# Variants of a minibinder against an HTH iclR-type domain-containing protein

Target, an HTH iclR-type domain-containing protein from Nitrosomonadales: MKAIIELTSWKTSQARALRAAKRADAGKPVSADYHLDFDSMASLFSDITPARMQVIETSKQLGALSVYALAKAMGRNYSNVHRDVRKLLELELLARDEDGKVYVPWKDVVLNVSLTGDSLAA

Starting minibinder: MTEEELKKLDLTGLMAALMAAIEAKDVEQAMLVVKQMDEKYGENAQRVINEFTDEDGKKFIKKVREKLAS

Every structure and binding outcome here was computed rather than measured.

## 1. N44→E + R47→I

In the starting binder, the first baseline, N44 grazed target A24 and V30, while R47 lay against target V30 and A32 and hydrogen-bonded to the V30 backbone. Predicted binding deteriorated sharply with the pair, and no reliable complex emerged. Losing the arginine's hydrogen bond may have contributed, but neither mutation was tried alone.

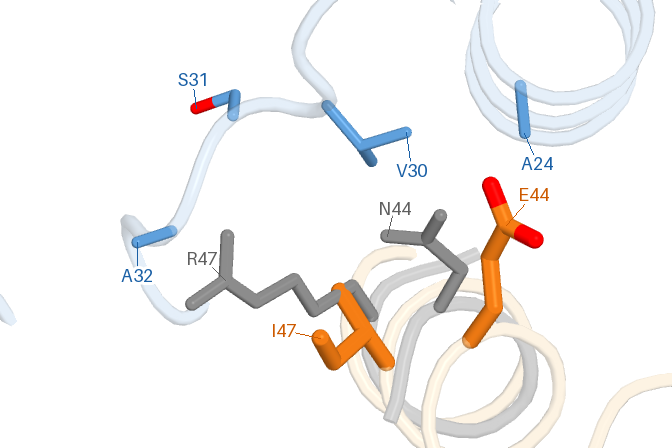
R47→I + N44→E near target V30 and A32, with old side chains gray, new ones orange and target residues blue. Dashes in these pictures mark polar contacts in a single prediction; the text counts only contacts that most of the models share.

## 2. L11→Q + M19→A + N50→M

Binder L11 touched target A21 and D25, M19 rested on target Q14 and L18, and N50 met target Y34 and the H35 backbone. The prediction was severe impairment. The variant could not be placed with confidence, perhaps because helix 2 had given up hydrophobic surface.

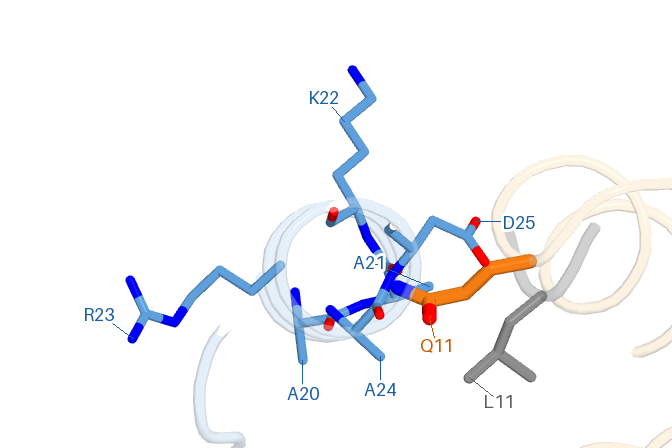
L11→Q, overlaid on the baseline pose, beside target A21 and D25.

## 3. E51→N + F52→Y

Binder E51 formed a salt bridge with target R16 and a hydrogen bond with H35, while F52 sat among target W10, S13, Q14 and A17. Introducing both mutations kept predicted affinity about level, so the baseline stayed. N51 lost those two polar links and Y52 touched only W10, but binder T53 gained hydrogen bonds to target S13 and D37, possibly compensating.

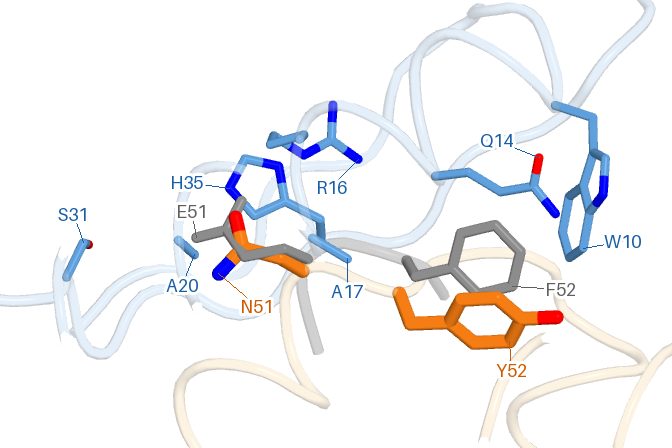
E51→N + F52→Y among target W10, R16, A17 and H35.

## 4. L11→K + K58→R

Binder L11 leaned on target A21, and K58 contacted target Y34 and L91 and paired with E92. This variant was predicted to be far less able to bind, and gave no trustworthy pose. As in variant 2, a polar replacement may have suited the leucine's site poorly, though both cases involved other mutations.

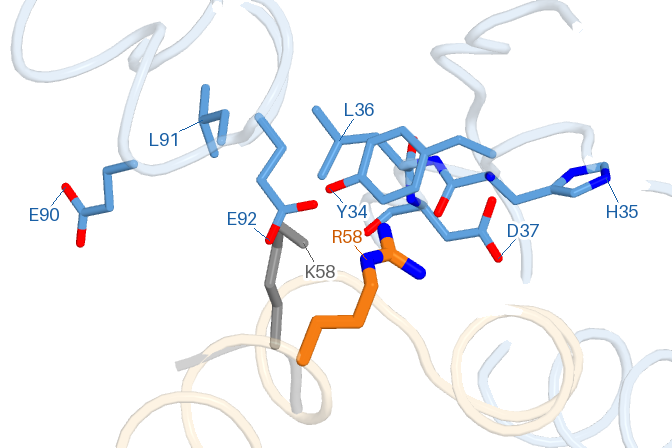
K58→R, overlaid on the baseline pose, near target Y34, L91 and E92.

## 5. A16→T + N50→D

Binder A16 skimmed target L18, and N50 lay against target Y34, its backbone bonded to that of H35. Predicted binding went down. The complex was too uncertain for contacts to explain why.

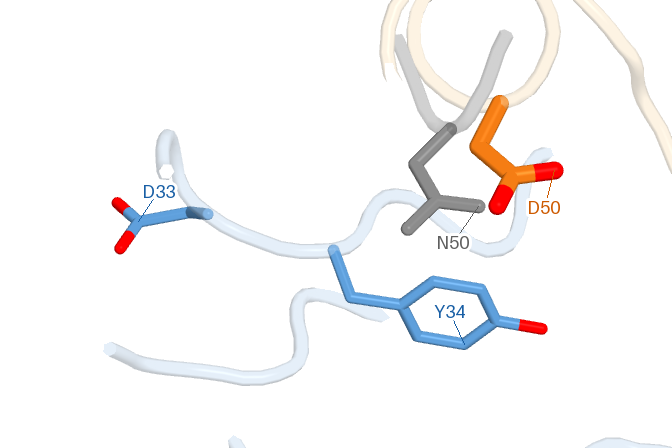
N50→D beside target D33 and Y34.

## 6. A16→V + N44→Y + R47→V

Binder A16 and N44 were peripheral, whereas R47 engaged the target loop at V30 and A32. The modelled hold became much looser, with no dependable placement. Both variants that shortened R47 fared badly, suggesting that its reach mattered, but both also changed N44.

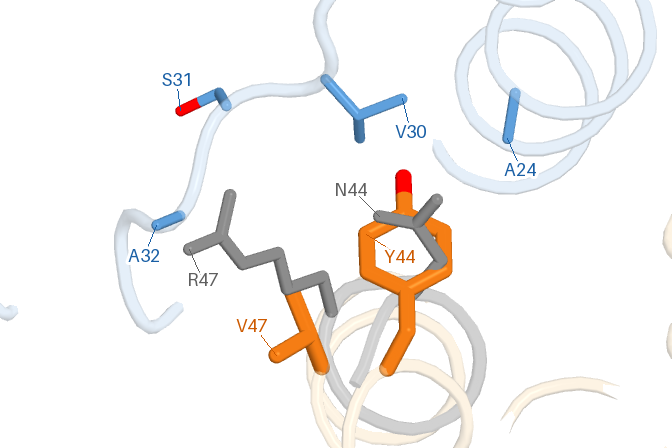
R47→V + N44→Y near target A24, V30, S31 and A32.

## 7. K62→D

Binder K62, in helix 5, only brushed target E90. Predicted binding held steady against the baseline, still the starting design. D62 sat near the like-charged target E92, and binder K58 lost its hydrogen bond to target Y34. Solvent may have screened the repulsion at this edge.

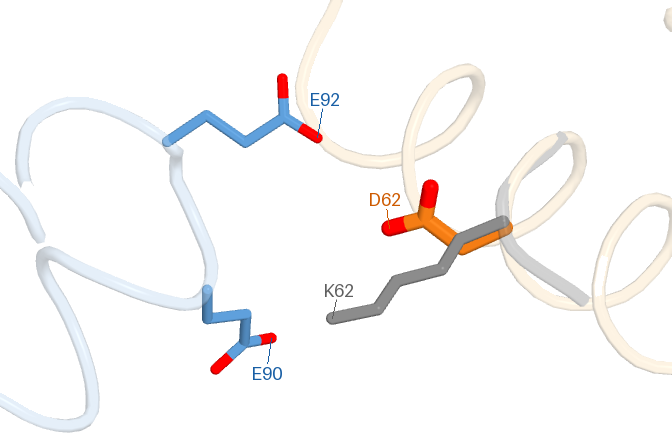
K62→D near target E90 and E92.

## 8. D54→N

Binder D54, in the loop between helices 4 and 5, rested against target D37. The mutation was a wash in the prediction and was not kept. N54 touched target W10 instead. Any relief from separating two acids may have been offset by lost contacts with target L91 and Y34.

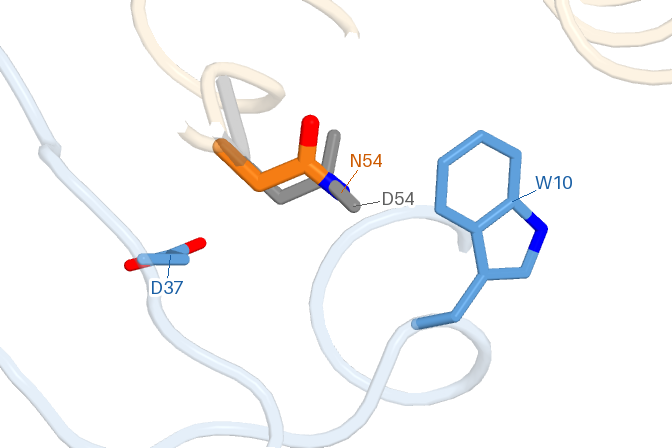
D54→N with target W10 and D37.

## 9. E51→G

Binder E51, ending helix 4, contacted target R16, A17, A20 and H35. Removing its side chain left predicted affinity much the same, and the baseline stood. G51 kept only the backbone hydrogen bond to R16, while binder E23 gained hydrogen bonds to target W10 and Q14. The salt bridge to R16 again looked dispensable.

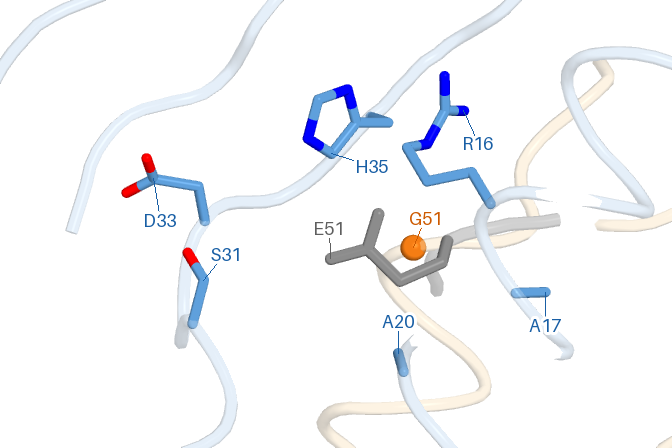
E51→G facing target R16, A17, A20 and H35.

## 10. Y41→H + E51→A + E55→R

Binder Y41 grazed target D25, and E51 paired with target R16. Binder E55 touched target L91 and paired with K87, but lay near the acidic D47. The variant was predicted to be better able to bind and became the baseline.

H41 remained marginal, A51 kept the backbone bond to R16, and R55 formed a salt bridge with D47. Binder K58 switched its hydrogen bond from target Y34 to the H35 backbone. Turning repulsion at D47 into attraction was a plausible cause, though it was not isolated.

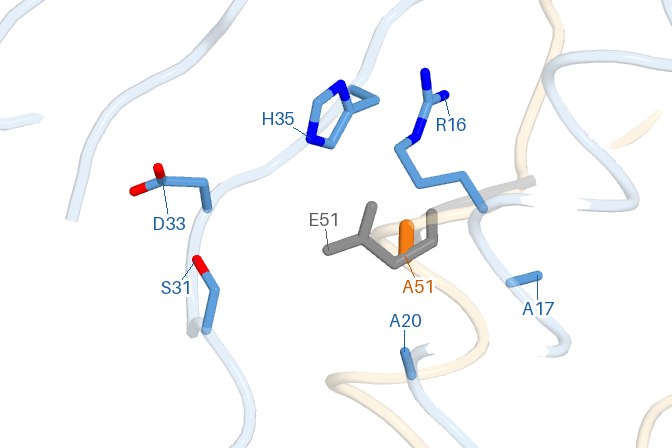
E51→A facing target R16, A17, A20 and H35.

## 11. H41→Y

Binder H41, in helix 3, scarcely reached target D25. With tyrosine restored, predicted binding stayed put, and the baseline kept histidine. Y41 was equally peripheral, suggesting that the preceding gain came from position 51, 55 or both.

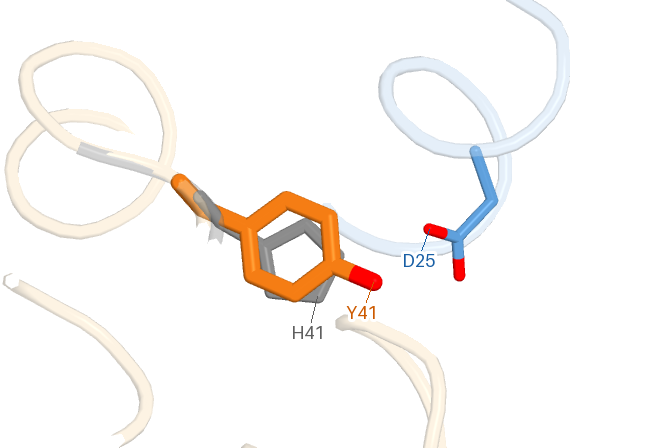
H41→Y near target D25.

## 12. T53→G

In this baseline, binder loop residue T53 made only glancing contact with target S13, H35 and D37. The modelled hold became much tighter, and glycine was carried forward.

The G53 backbone hydrogen-bonded to target S13 and the D37 backbone. Binder D54 gained a backbone bond to S13, while binder I22 and R55 reached target W10 and L36, respectively. Glycine's small size and conformational freedom probably let the loop settle against the target's strand.

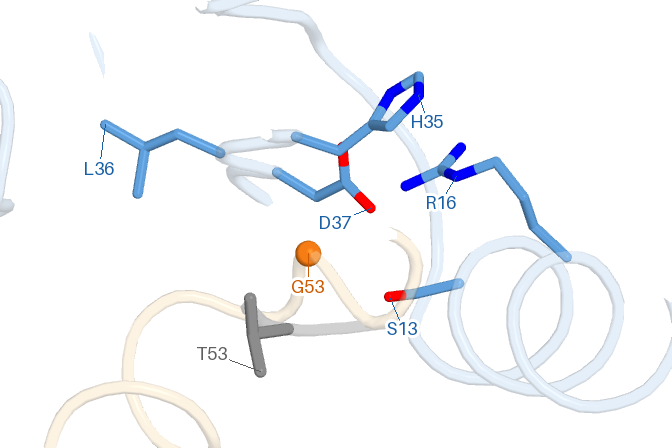
T53→G among target S13, H35, L36 and D37.

## 13. K62→R

Binder K62 now hydrogen-bonded to the backbone of target L89. Predicted binding held steady, and lysine stayed. R62 lay against target E90 and bonded to its backbone instead, apparently an even trade.

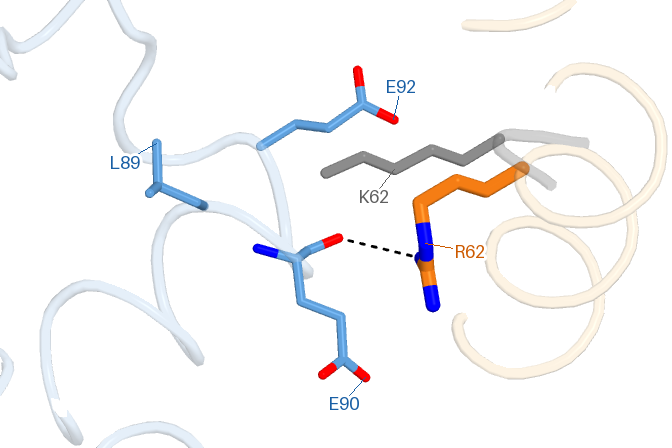
K62→R near target L89, E90 and E92.

## 14. T12→K

Binder T12, early in helix 2, hydrogen-bonded to target D25 and the K22 backbone. The computed result was a wash, leaving the baseline unchanged. K12 touched target A21 and kept only its backbone bond to D25, so the threonine hydroxyl seemed inessential.

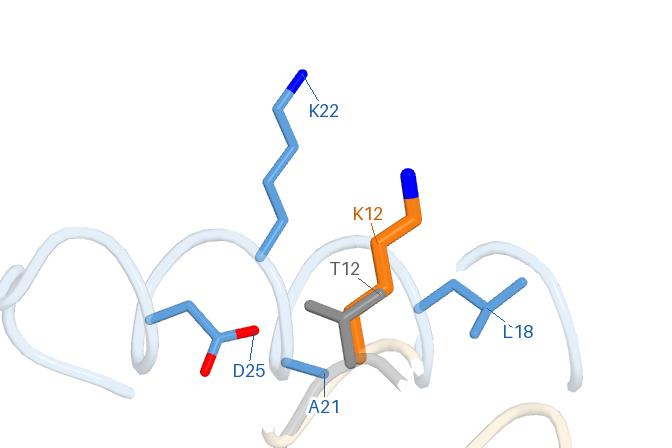
T12→K beside target A21, K22 and D25.

## 15. D10→K + F52→N

Binder D10 sat against the like-charged target D25, and F52 covered target W10, S13, Q14 and A17. Introducing the pair roughly preserved predicted affinity, and neither was kept. K10 still touched D25, N52 traded the ring's packing for a hydrogen bond to S13, and binder I22 and E23 left W10. Relieved repulsion may have balanced the lost packing.

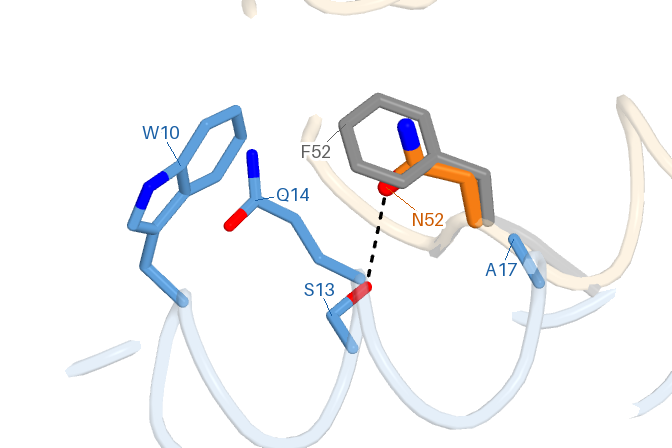
F52→N among target W10, S13, Q14 and A17.

## 16. D10→N + M19→L + R55→K

Binder D10 touched target D25, and M19 met target Q14 and L18. Binder R55 lay across target L36, F38 and L91, pairing with D47 and E90. The variant was predicted to bind about as well, so the baseline remained.

N10 hydrogen-bonded to D25, and L19 kept methionine's partners. K55 lost L36, L91 and E90 but retained F38, the D47 salt bridge and a backbone bond to target D37, which may have been enough.

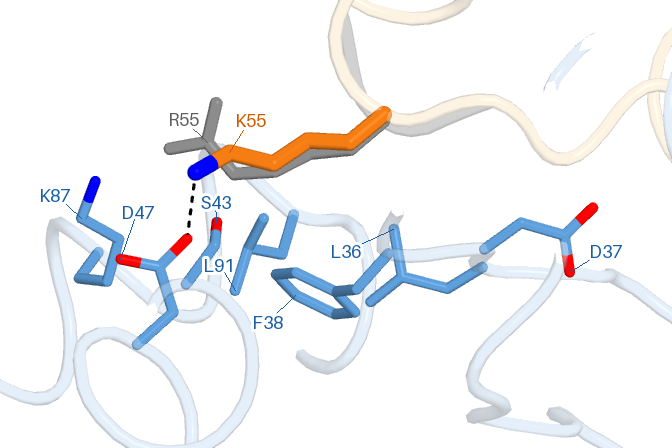
R55→K near target L36, F38, D47 and L91.

## 17. N44→V + G53→Y + K58→R

Binder N44 touched target A24, G53 bonded to target S13 and D37, and K58 lay along target Y34 and L36, bonding to the H35 backbone. Predicted binding went down steeply.

V44 hardly reached A24, Y53 kept only the D37 bond, and R58 exchanged H35 and L36 for target E92. Binder D54 and R55 also lost their backbone bonds to the target. Bulk at 53 probably displaced the loop, consistent with variant 12, although K58→R had also featured in the poor variant 4.

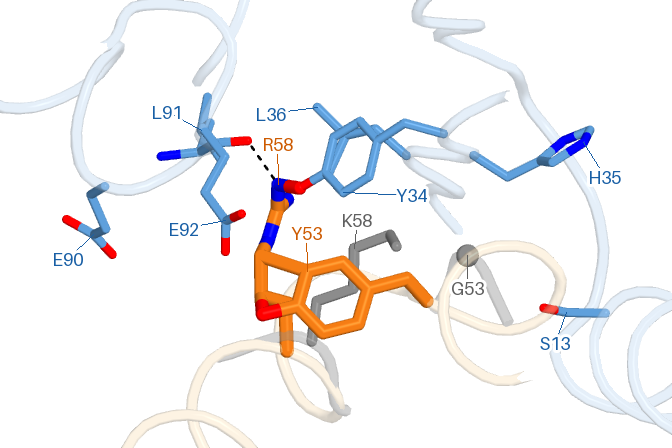
G53→Y + K58→R near target S13, Y34, H35, L36 and E92.

## 18. E23→R + K59→I

Binder E23 rested against target W10, and K59 formed a salt bridge with target E90. The modelled hold became tighter, and both mutations entered the baseline.

R23 stayed on W10, while I59 and binder K62 lay against E90. Binder R55 lost target E90 and L91, and binder M15 lost target L18. Arginine can interact favorably with a tryptophan ring, but the contacts did not clearly explain the gain or assign it to either mutation.

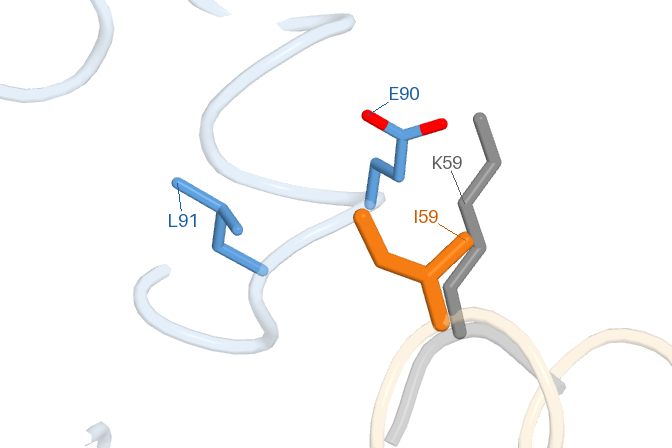
K59→I beside target E90 and L91.

## 19. A16→I + D54→P

Binder A16 skimmed target L18, while D54 touched target W10 and made a backbone bond to S13. Predicted binding held steady, and neither mutation was kept. I16 and binder M15 now met L18. P54, lacking an amide hydrogen, touched W10 and S13 without that bond, and binder I22 and F52 lost packing. The gains and losses presumably cancelled.

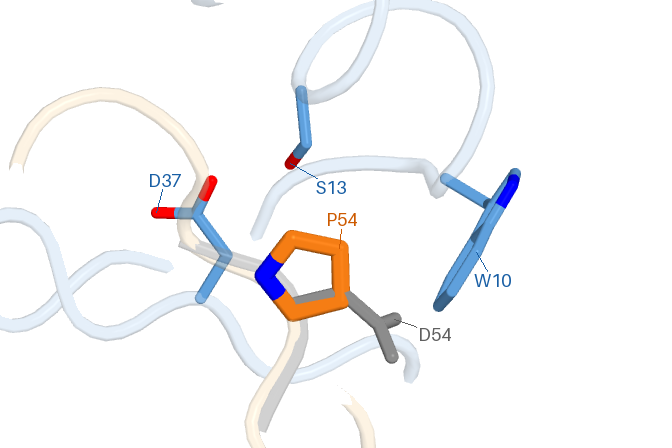
D54→P near target W10, S13 and D37.

## The best design and what the predictions favor

Variant 18 ranked best, with predicted binding far better than the start's. It carried E23→R + Y41→H + E51→A + T53→G + E55→R + K59→I.

Final sequence: MTEEELKKLDLTGLMAALMAAIRAKDVEQAMLVVKQMDEKHGENAQRVINAFGDRDGKIFIKKVREKLAS

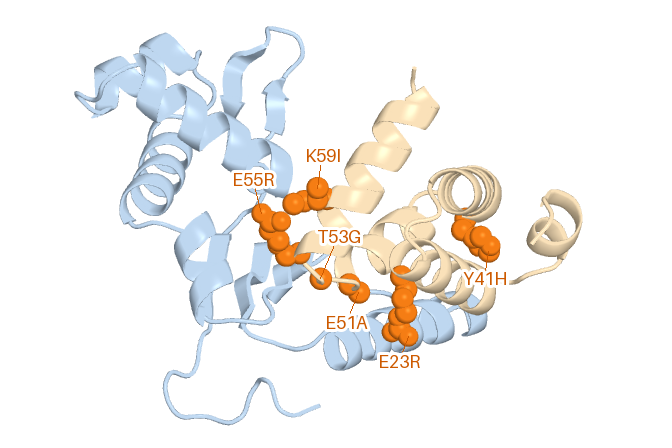
The final complex, with the target pale blue, the binder pale orange and side chains differing from the start as orange spheres.

The predictions favored a binder whose backbone, at positions 50, 53 and 55, bonded to the target strand at H35 and D37. Glycine at 53 was the clearest preference. A positive side chain at binder 55 appeared to suit target D47, and a small one sufficed at binder 51. Arginine at 23 and isoleucine at 59 were favored as a pair.

Hydrophobic binder residues M15, M19, I22, V48 and F52 covered the target helix from W10 to A21, although F52 was replaceable in combination with other mutations. Binder positions 10, 12, 41, 54 and 62 tolerated the changes tried.

The predictions argued against bulk at binder 53 and, less certainly because the mutations came in groups, against polar residues at 11 or replacing N44, R47, N50 or K58.